# Refining a Minibinder Against FliL, One Edit at a Time

The target was the flagellar protein FliL from *Shewanella*, or possibly one domain of it. The binder was a 90-residue minibinder. Each edit was made on the reference, meaning the best design so far, and an edited design became the new reference only if it was predicted to bind better.

Target sequence: MAIGSKKIGKLSGLTMVFLAWSAGIFWVGWKSPELFGEPFTAFEPAPKVAQFYPLEKFIFSVPGKDTSHYLLLEMALKSRSDDAANIIRDADPLIKNALMKMFSQKEYEELHASHQLELLQTEAQVLLATVLTENNFSIELDDVLFTRMVIQ

Starting binder sequence: DEVPIFMYFYDLEKEEPRSYVAYSRRRPDGGVYEIDVYARGSVEEAAEALADLARELGYEAEIERRSDGTIVVRKRRDGRVVARYRVRRA

Structure prediction before any mutation:
């Protein structure tokens, strides 16, 4: 007899409540994986929708064989974190510094092929996720997407 | 000397990438670069991107729309035109 039965105050009602709760809990636990998609949905909170957070444009100097080139880069960070906008704003100098270092190691020939863009986006995503985690920013960085690139 | 200009755009709403390759050709003696740019998407976006880059680098940039749909971007330094981009649909 649980302590909660004293709060109810009726003996027959208490017995029926225990039986109903026990049957309900057993039924849900036994049938939930196959019969209810809700338990898997309830295990994972309602899916957060990832949003894009555009960054301010960047200008980089990129070395070439005979001359330096200038790169204008616009990108968006994709994140489902609720506080992503504030975190990205607060970490702006850190993000800029990390990206500047990454692109300073690139040559012109590495930057203008379409399959290189996907590799660069992946490299940037991994770099920024690492840097943000190391600096105690709690953000899920799902992707980095270049939205405009001009190399001249 | 020809120098390629790579431009890449991604429309987040349409999820469509667009990329362009252009080249510049140095004129003998004039010092003005004449550049043809072929846009597979918006001629206006490409022209604005070129003007934006020029302004970020400290140049003056002007955009002129022509009746045939071509957009000309003029890049200036000290009041002198140093480059002229003719942006056309591919």
């Amino acid at each position: 007899m649980a302590i909660g039965s004293k709060k109810i105050g009726k003996l027959s009602g208490l017995t029926m409540v225990f039986l109903a709760w026990s049957a309900g809990i057993f039924w849900v636990g036994w049938k939930s994986p196959e019969l209810f998609g809700e338990p898997f949905t309830a295990f994972e909170p309602a899916p957060k929708v990832a949003q894009f957070y555009p960054l301010e444009k960047f200008i980089f100097s990129v070395p070439g064989k005979d001359t330096s080139h200038y790169l204008l880069l616009e990108m968006a960070l994709k994140s489902r974190s609720d506080d992503a906008a504030n975190i990205i704003r607060d970490a702006d100098p850190l993000i800029k510094n990390a990206l500047m270092k990454m692109f300073s190691q690139k040559e012109y020939e590495e930057l203008h092929a379409s399959h290189q863009l996907e590799l660069l986006q992946t490299e940037a995503q991994v770099l920024l996720a690492t840097v943000l985690t190391e600096n105690n920013f709690s953000i899920e960085l799902d992707d980095v997407l270049f939205t405009r690139m001009v190399i001249q | 000397d020809e120098v390629p200009i790579f431009m890449y755009f991604y429309d987040l709403e349409k999820e469509e990438p667009r990329s362009y390759v252009a080249y510049s050709r140095r004129r003998p003696d004039g010092g003005v670069y004449e550049i043809d740019v072929y846009a597979r998407g918006s001629v206006e976006e490409a022209a604005e991107a070129l003007a934006d880059l020029a302004r970020e680098l400290g140049y003056e940039a002007e955009i002129e729309r022509r009746s045939d749909g071509t957009i000309v971007v003029r890049k200036r330094r000290d009041g002198r035109v140093v480059a002229r981009y003719r942006v056309r649909r591919a």

The starting design met the target with two elements. Its first strand, P4 to Y10, ran along the target strand that holds L145 to Q152. The backbones of the binder's F6, Y8 and Y10 formed hydrogen bonds with the target's I151, M149 and T147. Side chains along the same strand added contacts: F6 reached H112, L117, M149 and I151, Y8 lay on L117 and F146, F9 covered R148, and Y10 touched L145 and T147.

The binder's first helix supplied the second element. D52 formed a salt bridge with the target's R148, L53 sat against L72 and Q152, E56 paired with K57 and also touched I59, and L57 rested on Y70. Nearby, L12 in a loop covered F52 and T147.

The structures are models, and every shift in binding described here was computed, not measured.

## L53I

The first design replaced L53, on the helix, with isoleucine. It was predicted to improve binding and became the new reference. Leucine had rested on the target's L72 and Q152; isoleucine kept L72 and touched V150 in place of Q152. Both side chains are nonpolar and of equal size, so the change was one of shape. A likely reason for the gain is that the branched side chain suited this greasy patch slightly better, with a nonpolar neighbor replacing a polar one.

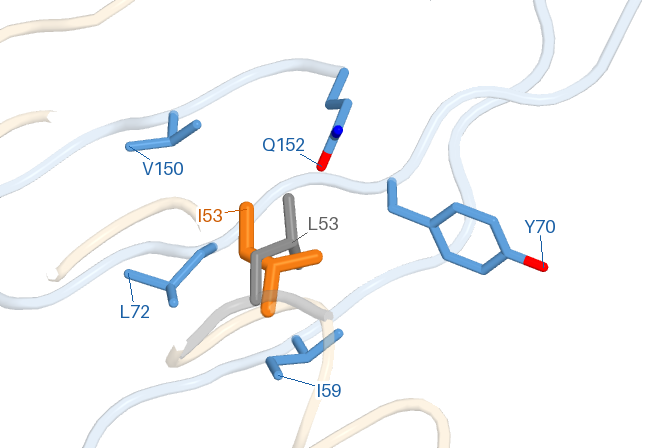
Close-up of L53I, with the old side chain in gray, the new one in orange and the target's I59, Y70, L72, V150 and Q152 in blue. Dashes in these pictures mark polar contacts in a single prediction; a bond that most other predictions lack is treated as absent in the text.

## A49S

Next, A49, one helical turn before I53, became serine. The design was much less likely to bind, by the model, and the reference stayed as it was. Alanine had made only faint contact with the target's L72, R148 and V150. With serine, the model no longer settled on a trustworthy placement of the binder. Serine adds a polar hydroxyl beside partly nonpolar neighbors, which may have been unwelcome, but such light contacts do not explain so large a drop.

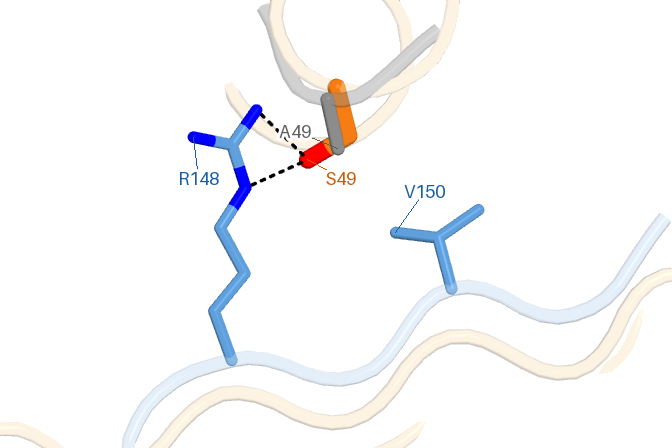
Close-up of A49S beside the target's R148 and V150.

## F9I

F9, on the first strand, was changed to isoleucine. This was predicted to be severely damaging, and the reference was kept. The phenylalanine had lain against the target's R148; after the edit, the binder could not be placed with confidence. Isoleucine is nonpolar too, but it is smaller and has no aromatic ring. Flat rings often sit well against positively charged groups, so losing that partner for R148 is a plausible cause.

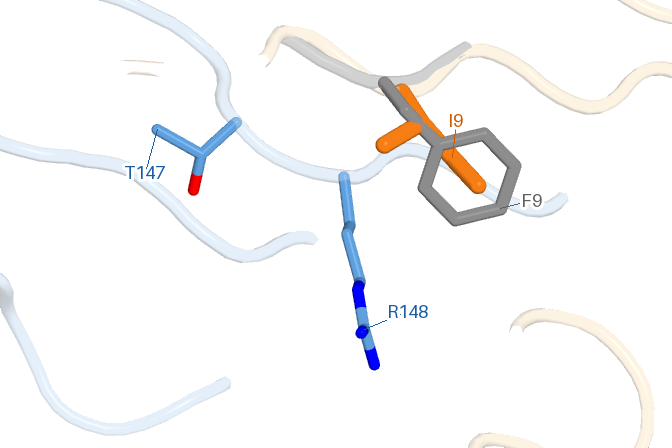
Close-up of F9I, with the target's T147 and R148.

## Y10F

Here Y10, at the end of the same strand, became phenylalanine, a change that removes only a hydroxyl group. The design underperformed the reference by a wide margin in silico and was dropped. Y10 had touched the target's L145 and T147, while its backbone formed a hydrogen bond with T147. Phenylalanine keeps the ring, yet the model lost confidence in the whole arrangement. No contact of the hydroxyl with the target was seen, so the contacts leave this result unexplained.

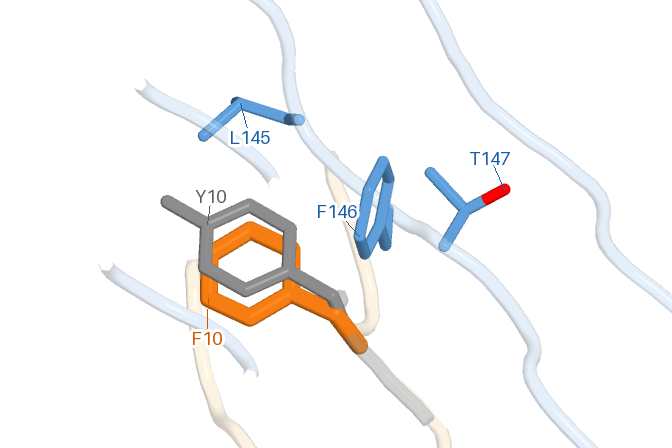
Close-up of Y10F, with the target's L145, F146 and T147.

## E15W/L50A

This design carried two edits: E15, on the second strand, became tryptophan, and L50, on the helix, became alanine. Together they were predicted to impair binding greatly, so neither was carried forward. E15 had rested on the target's F52, and L50 had only brushed Q152. The new design had no reliable placement on the target. One edit added a bulky aromatic ring and the other removed nonpolar bulk, but the pair was tested only as a unit, so the blame cannot be divided.

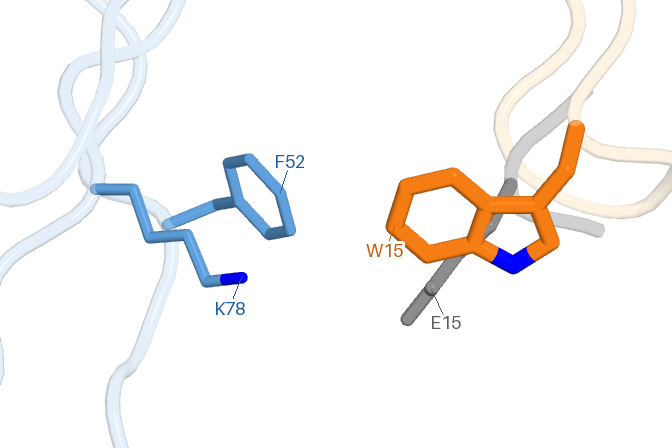
Close-up of E15W, with the target's F52 and K78.

## Y10E

Y10 was edited again, this time to glutamate. The result was predicted to be highly damaging, and the reference did not change. The tyrosine's contacts with the target's L145 and T147 gave way to a model with no dependable pose. Glutamate swaps an aromatic ring for a negative charge, a poor match for nonpolar L145. That may have contributed, although Y10F had failed without adding any charge.

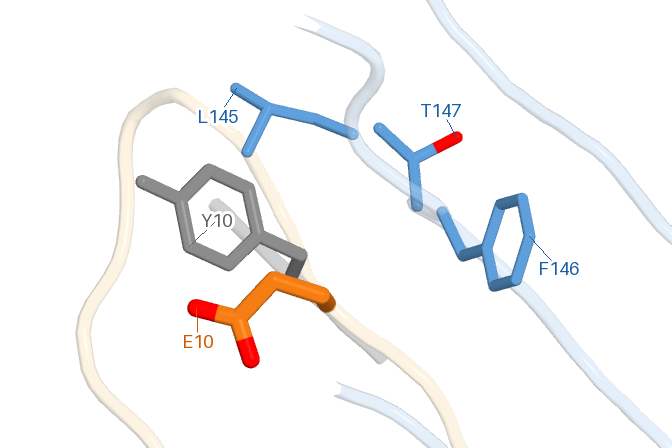
Close-up of Y10E, with the target's L145, F146 and T147.

## Y8M/L50Q

Two edits were combined here: Y8, in the middle of the first strand, became methionine, and L50 became glutamine. The pair fell far behind the reference in predicted binding and was set aside. Y8 had covered the target's L117 and F146, with its backbone hydrogen-bonded to M149, whereas L50 had only grazed Q152. The model could not place the new design convincingly. Methionine is nonpolar but lacks the aromatic ring, which may have mattered. Even so, this design alone could not separate Y8M from L50Q.

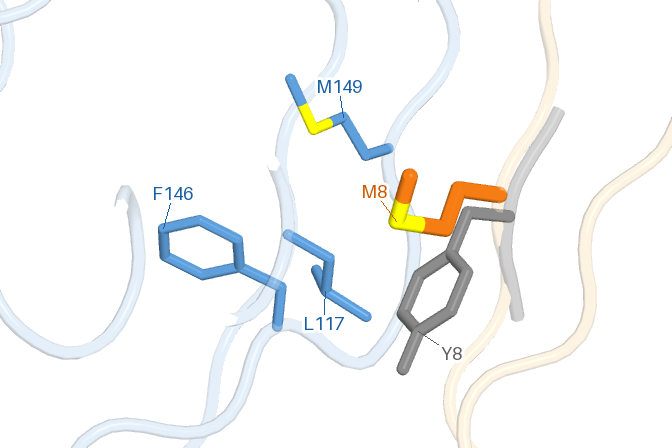
Close-up of Y8M, with the target's L117, F146 and M149.

## E56K

On the helix, E56 became lysine, reversing its charge. By the model, the design was far less likely to bind, and E56 stayed in the reference. The glutamate had sat against the target's K57 and I59; with lysine, no firm binding arrangement emerged. The probable reason is simple: a positive side chain was placed next to the positive K57, so an attraction became a repulsion.

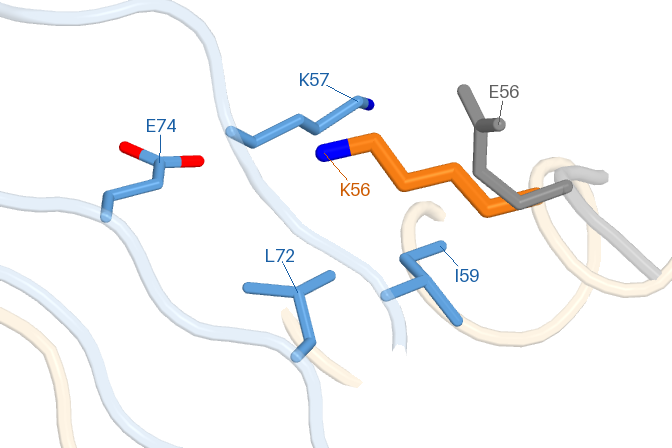
Close-up of E56K, the variant laid onto the earlier design's pose, with the target's K57, I59, L72 and E74.

## Y8N

Y8 was then changed alone, to asparagine. Binding was predicted to suffer badly, and the reference held its place. The tyrosine's contacts with the target's L117 and F146 were replaced by a model too uncertain to interpret. Asparagine is small and polar, so it offers little to these nonpolar neighbors. With no second edit involved, this result can be assigned to position 8.

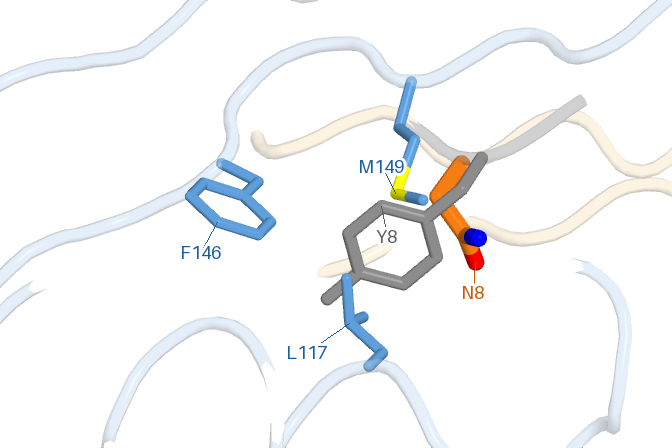
Close-up of Y8N, with the target's L117, F146 and M149.

## Y10K

Y10 was tested once more, as lysine. The design was predicted to bind less well than the reference and was not kept, though the setback was milder than with phenylalanine or glutamate. This time the pose held. The backbone hydrogen bond with the target's T147 survived, but the side-chain contacts with L145 and T147 disappeared. Losing them probably cost some binding. Why lysine fared better than phenylalanine is not clear from the contacts.

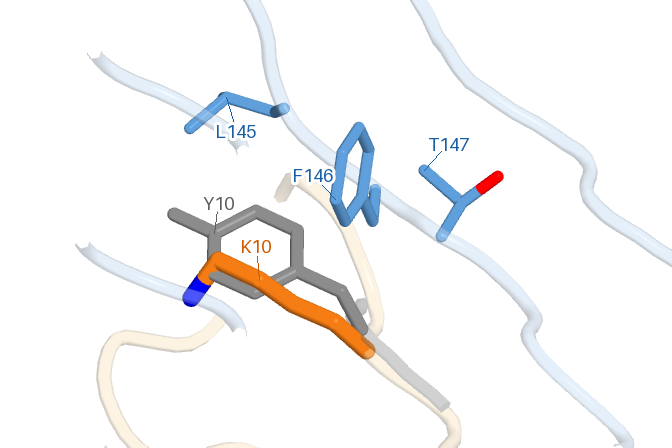
Close-up of Y10K, with the target's L145, F146 and T147.

## D52Q

D52, on the helix, became glutamine, which is polar but uncharged. This was predicted to be strongly damaging, and the aspartate was retained. D52 had formed a salt bridge with the target's R148, despite lying near the negatively charged E74. Glutamine cannot form that salt bridge, and the model found no convincing placement for the design. The lost charge pairing with R148 is the likeliest reason, and it seems to have outweighed any relief from E74.

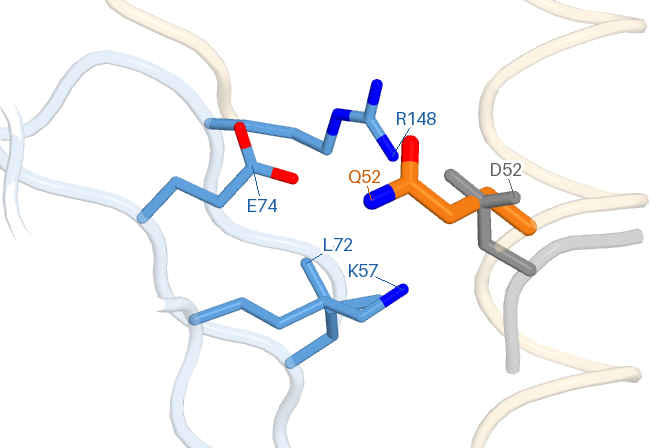
Close-up of D52Q, the variant laid onto the earlier design's pose, with the target's K57, L72, E74 and R148.

## S24E/E56L

Two edits were made together: S24, on the second strand, became glutamate, and E56 became leucine. The pair outperformed the reference in silico and was carried forward. S24 had made no lasting contact with the target, while E24 formed a hydrogen bond to Q152. L56 touched the same target residues as before, K57 and I59. Elsewhere, F6 gained Y108, Y8 exchanged F146 for M149, A49 settled on V150, and L12 let go of A76. A nonpolar side chain suits I59, and E24 added a polar contact, but this design does not show how much each edit gave.

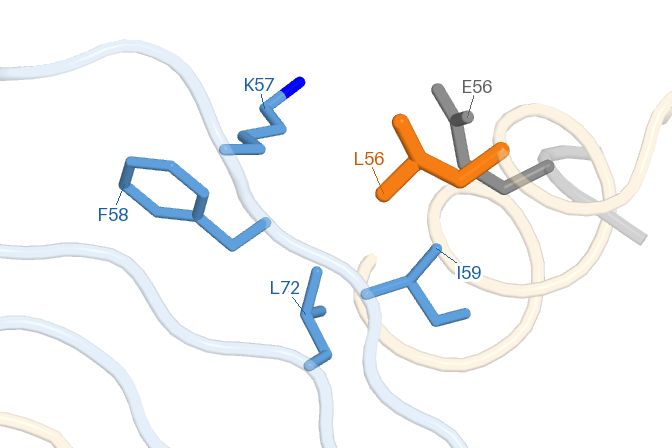
Close-up of E56L, with the target's K57, F58, I59 and L72.

## E24N

The new glutamate was then tested by changing it to asparagine. Predicted binding dropped sharply, and E24 remained in the reference. The hydrogen bond from E24 to the target's Q152 was gone, and N24 made no steady contact of its own. The binder's Y85 picked up a hydrogen bond to Q152, while F6 lost Y108 and A49 lost V150. Asparagine is shorter and uncharged, which may be why it did not replace the glutamate's contact. The design suggests that E24 mattered in this setting.

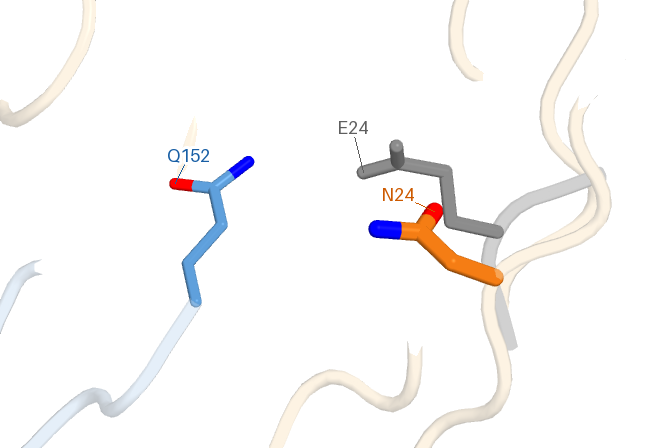
Close-up of E24N, with the target's Q152.

## I53F

I53 became phenylalanine, a larger, aromatic side chain. The design was predicted to bind less well, and isoleucine was kept. The new ring touched the target's Y70, L71, L72, V150 and Q152, though it gave up I59. Other parts of the interface loosened: F6 lost Y108, Y8 lost M149 and A49 lost V150. The extra bulk may have been accommodated at the expense of its neighbors, a reminder that a side chain with more contacts can still belong to a weaker design.

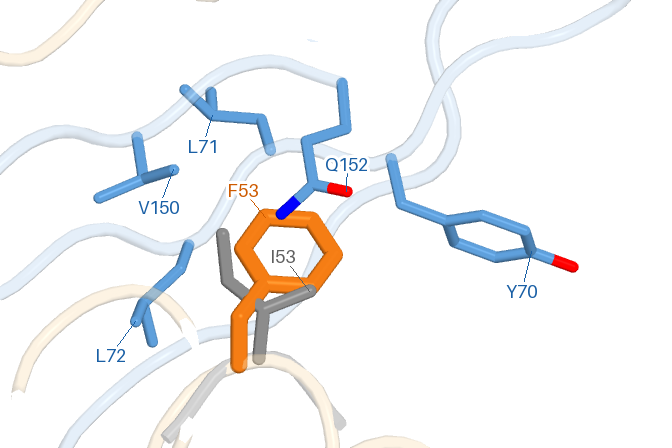
Close-up of I53F, the old binder laid onto the new pose, with the target's Y70, L71, L72, V150 and Q152.

## Y10E/L50Y

This design joined Y10E with a new edit, L50Y. It was predicted to be much worse than the reference, and both edits were dropped. As in the earlier Y10E design, the tyrosine's contacts with the target's L145 and T147 were lost along with any confident pose. Y10E had been damaging by itself in the earlier background, so it may account for much of the drop here. What the tyrosine at position 50 did remains unknown.

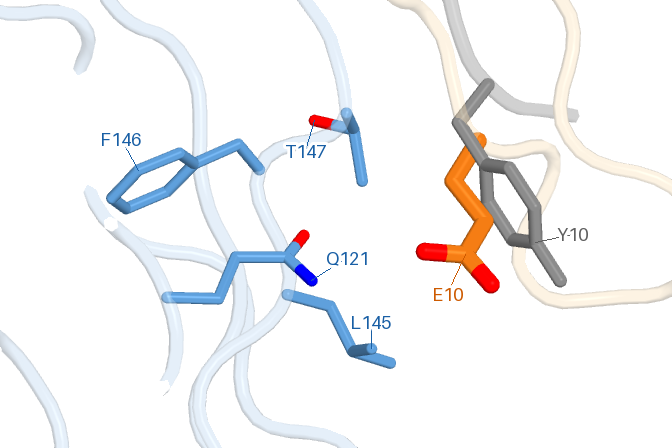
Close-up of Y10E, with the target's Q121, L145, F146 and T147.

## A49S, on the updated reference

A49S was tried again, now in a binder that also carried E24 and L56. It was predicted to be advantageous and became part of the new reference. Alanine had rested on the target's V150; serine kept that contact and added a hydrogen bond to R148. The small polar side chain probably helped by offering R148 a partner without crowding V150. The same edit had failed in the earlier background, so its value appears to depend on the residues around it.

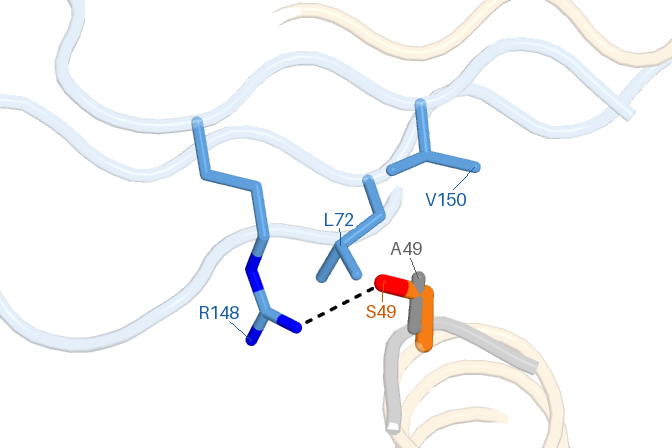
Close-up of A49S, with the target's L72, R148 and V150.

## S49A/L56E

Both residues were returned to their earlier identities: S49 to alanine and L56 to glutamate. The design trailed the reference by a large margin in predicted binding, and the reference kept S49 and L56. A49 still touched the target's V150 but lost the hydrogen bond to R148. E56 still touched K57 and I59, Y8 regained F146, and D52 lost K57. Losing the R148 hydrogen bond is one likely cost. Glutamate should suit K57 by charge, so the contacts do not show why it failed to compensate.

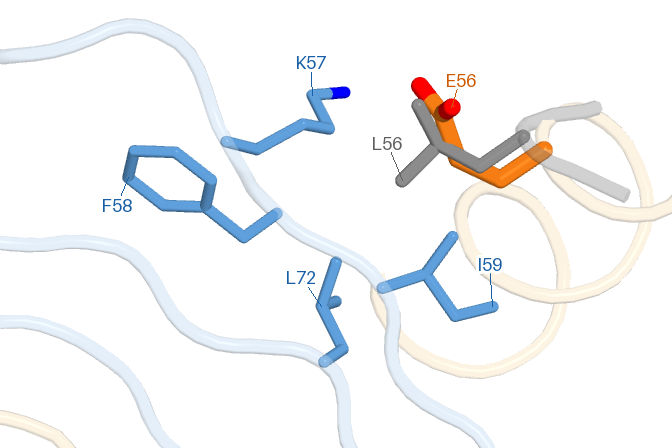
Close-up of L56E, with the target's K57, F58, I59 and L72.

## S49V/D52E

The last design changed S49 to valine and D52 to glutamate. It was predicted to be severely damaging, and the reference was left unchanged. S49 had hydrogen-bonded to the target's R148 and touched V150; D52 had formed its salt bridge with R148 and touched K57. The model gave no trustworthy pose for the new pair. Valine cannot form a side-chain hydrogen bond, while glutamate keeps the charge on a longer side chain. Either edit could have disturbed the contacts around R148, and the design does not tell them apart.

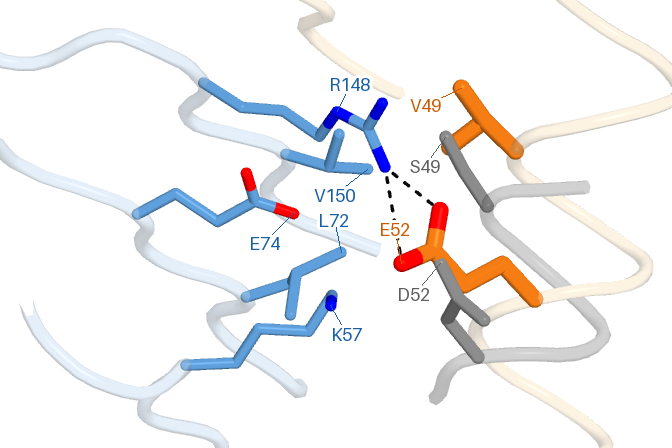
Close-up of D52E and S49V, with the target's K57, L72, E74, R148 and V150.

## The final design

The best design overall was the one reached with the second A49S edit. It carried S24E, A49S, L53I and E56L, and was predicted to bind far better than the starting design, with a confidently modelled interface.

Final binder sequence: DEVPIFMYFYDLEKEEPRSYVAYERRRPDGGVYEIDVYARGSVEEAAESLADIARLLGYEAEIERRSDGTIVVRKRRDGRVVARYRVRRA

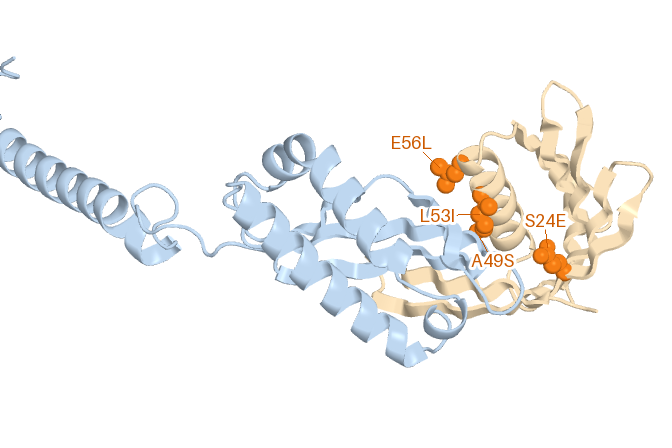
The whole final complex, with the target in pale blue, the binder in pale orange and the side chains that differ from the start shown as orange spheres.

## What this target wants from a binder

The predictions favor a binder strand laid along the target's L145 to Q152 strand, with backbone hydrogen bonds to T147, M149 and I151. Along that strand, aromatic side chains are the safest choice. Y8 belongs over L117 and its neighbors, where asparagine failed alone and methionine failed alongside another edit. F9 suits R148 better than isoleucine did. Y10 is best left as tyrosine: lysine cost less than phenylalanine or glutamate, but none matched it, and the contacts do not fully explain why.

On the helix, position 52 favors aspartate, which can pair with R148. Removing its charge was damaging, while lengthening it to glutamate was tested only beside S49V. Position 49 favors a small side chain, with serine best once E24 and L56 are present. Position 53 favors a mid-sized, branched nonpolar residue against L72 and V150; isoleucine was predicted to be better than both leucine and phenylalanine.

Position 56 sits between K57 and I59. A positive charge should be avoided there, and leucine looks preferable to glutamate, although leucine arrived with S24E and was reversed only together with S49A. At position 24, glutamate was favored over asparagine. Its hydrogen bond to Q152 is not among the final design's listed contacts, so its exact role stays uncertain. Positions 15 and 50 were changed only in combination with other edits, and they remain open questions.

The broader lesson is to match charge at R148 and K57, keep nonpolar surfaces covered, and recheck an edit when its surroundings change.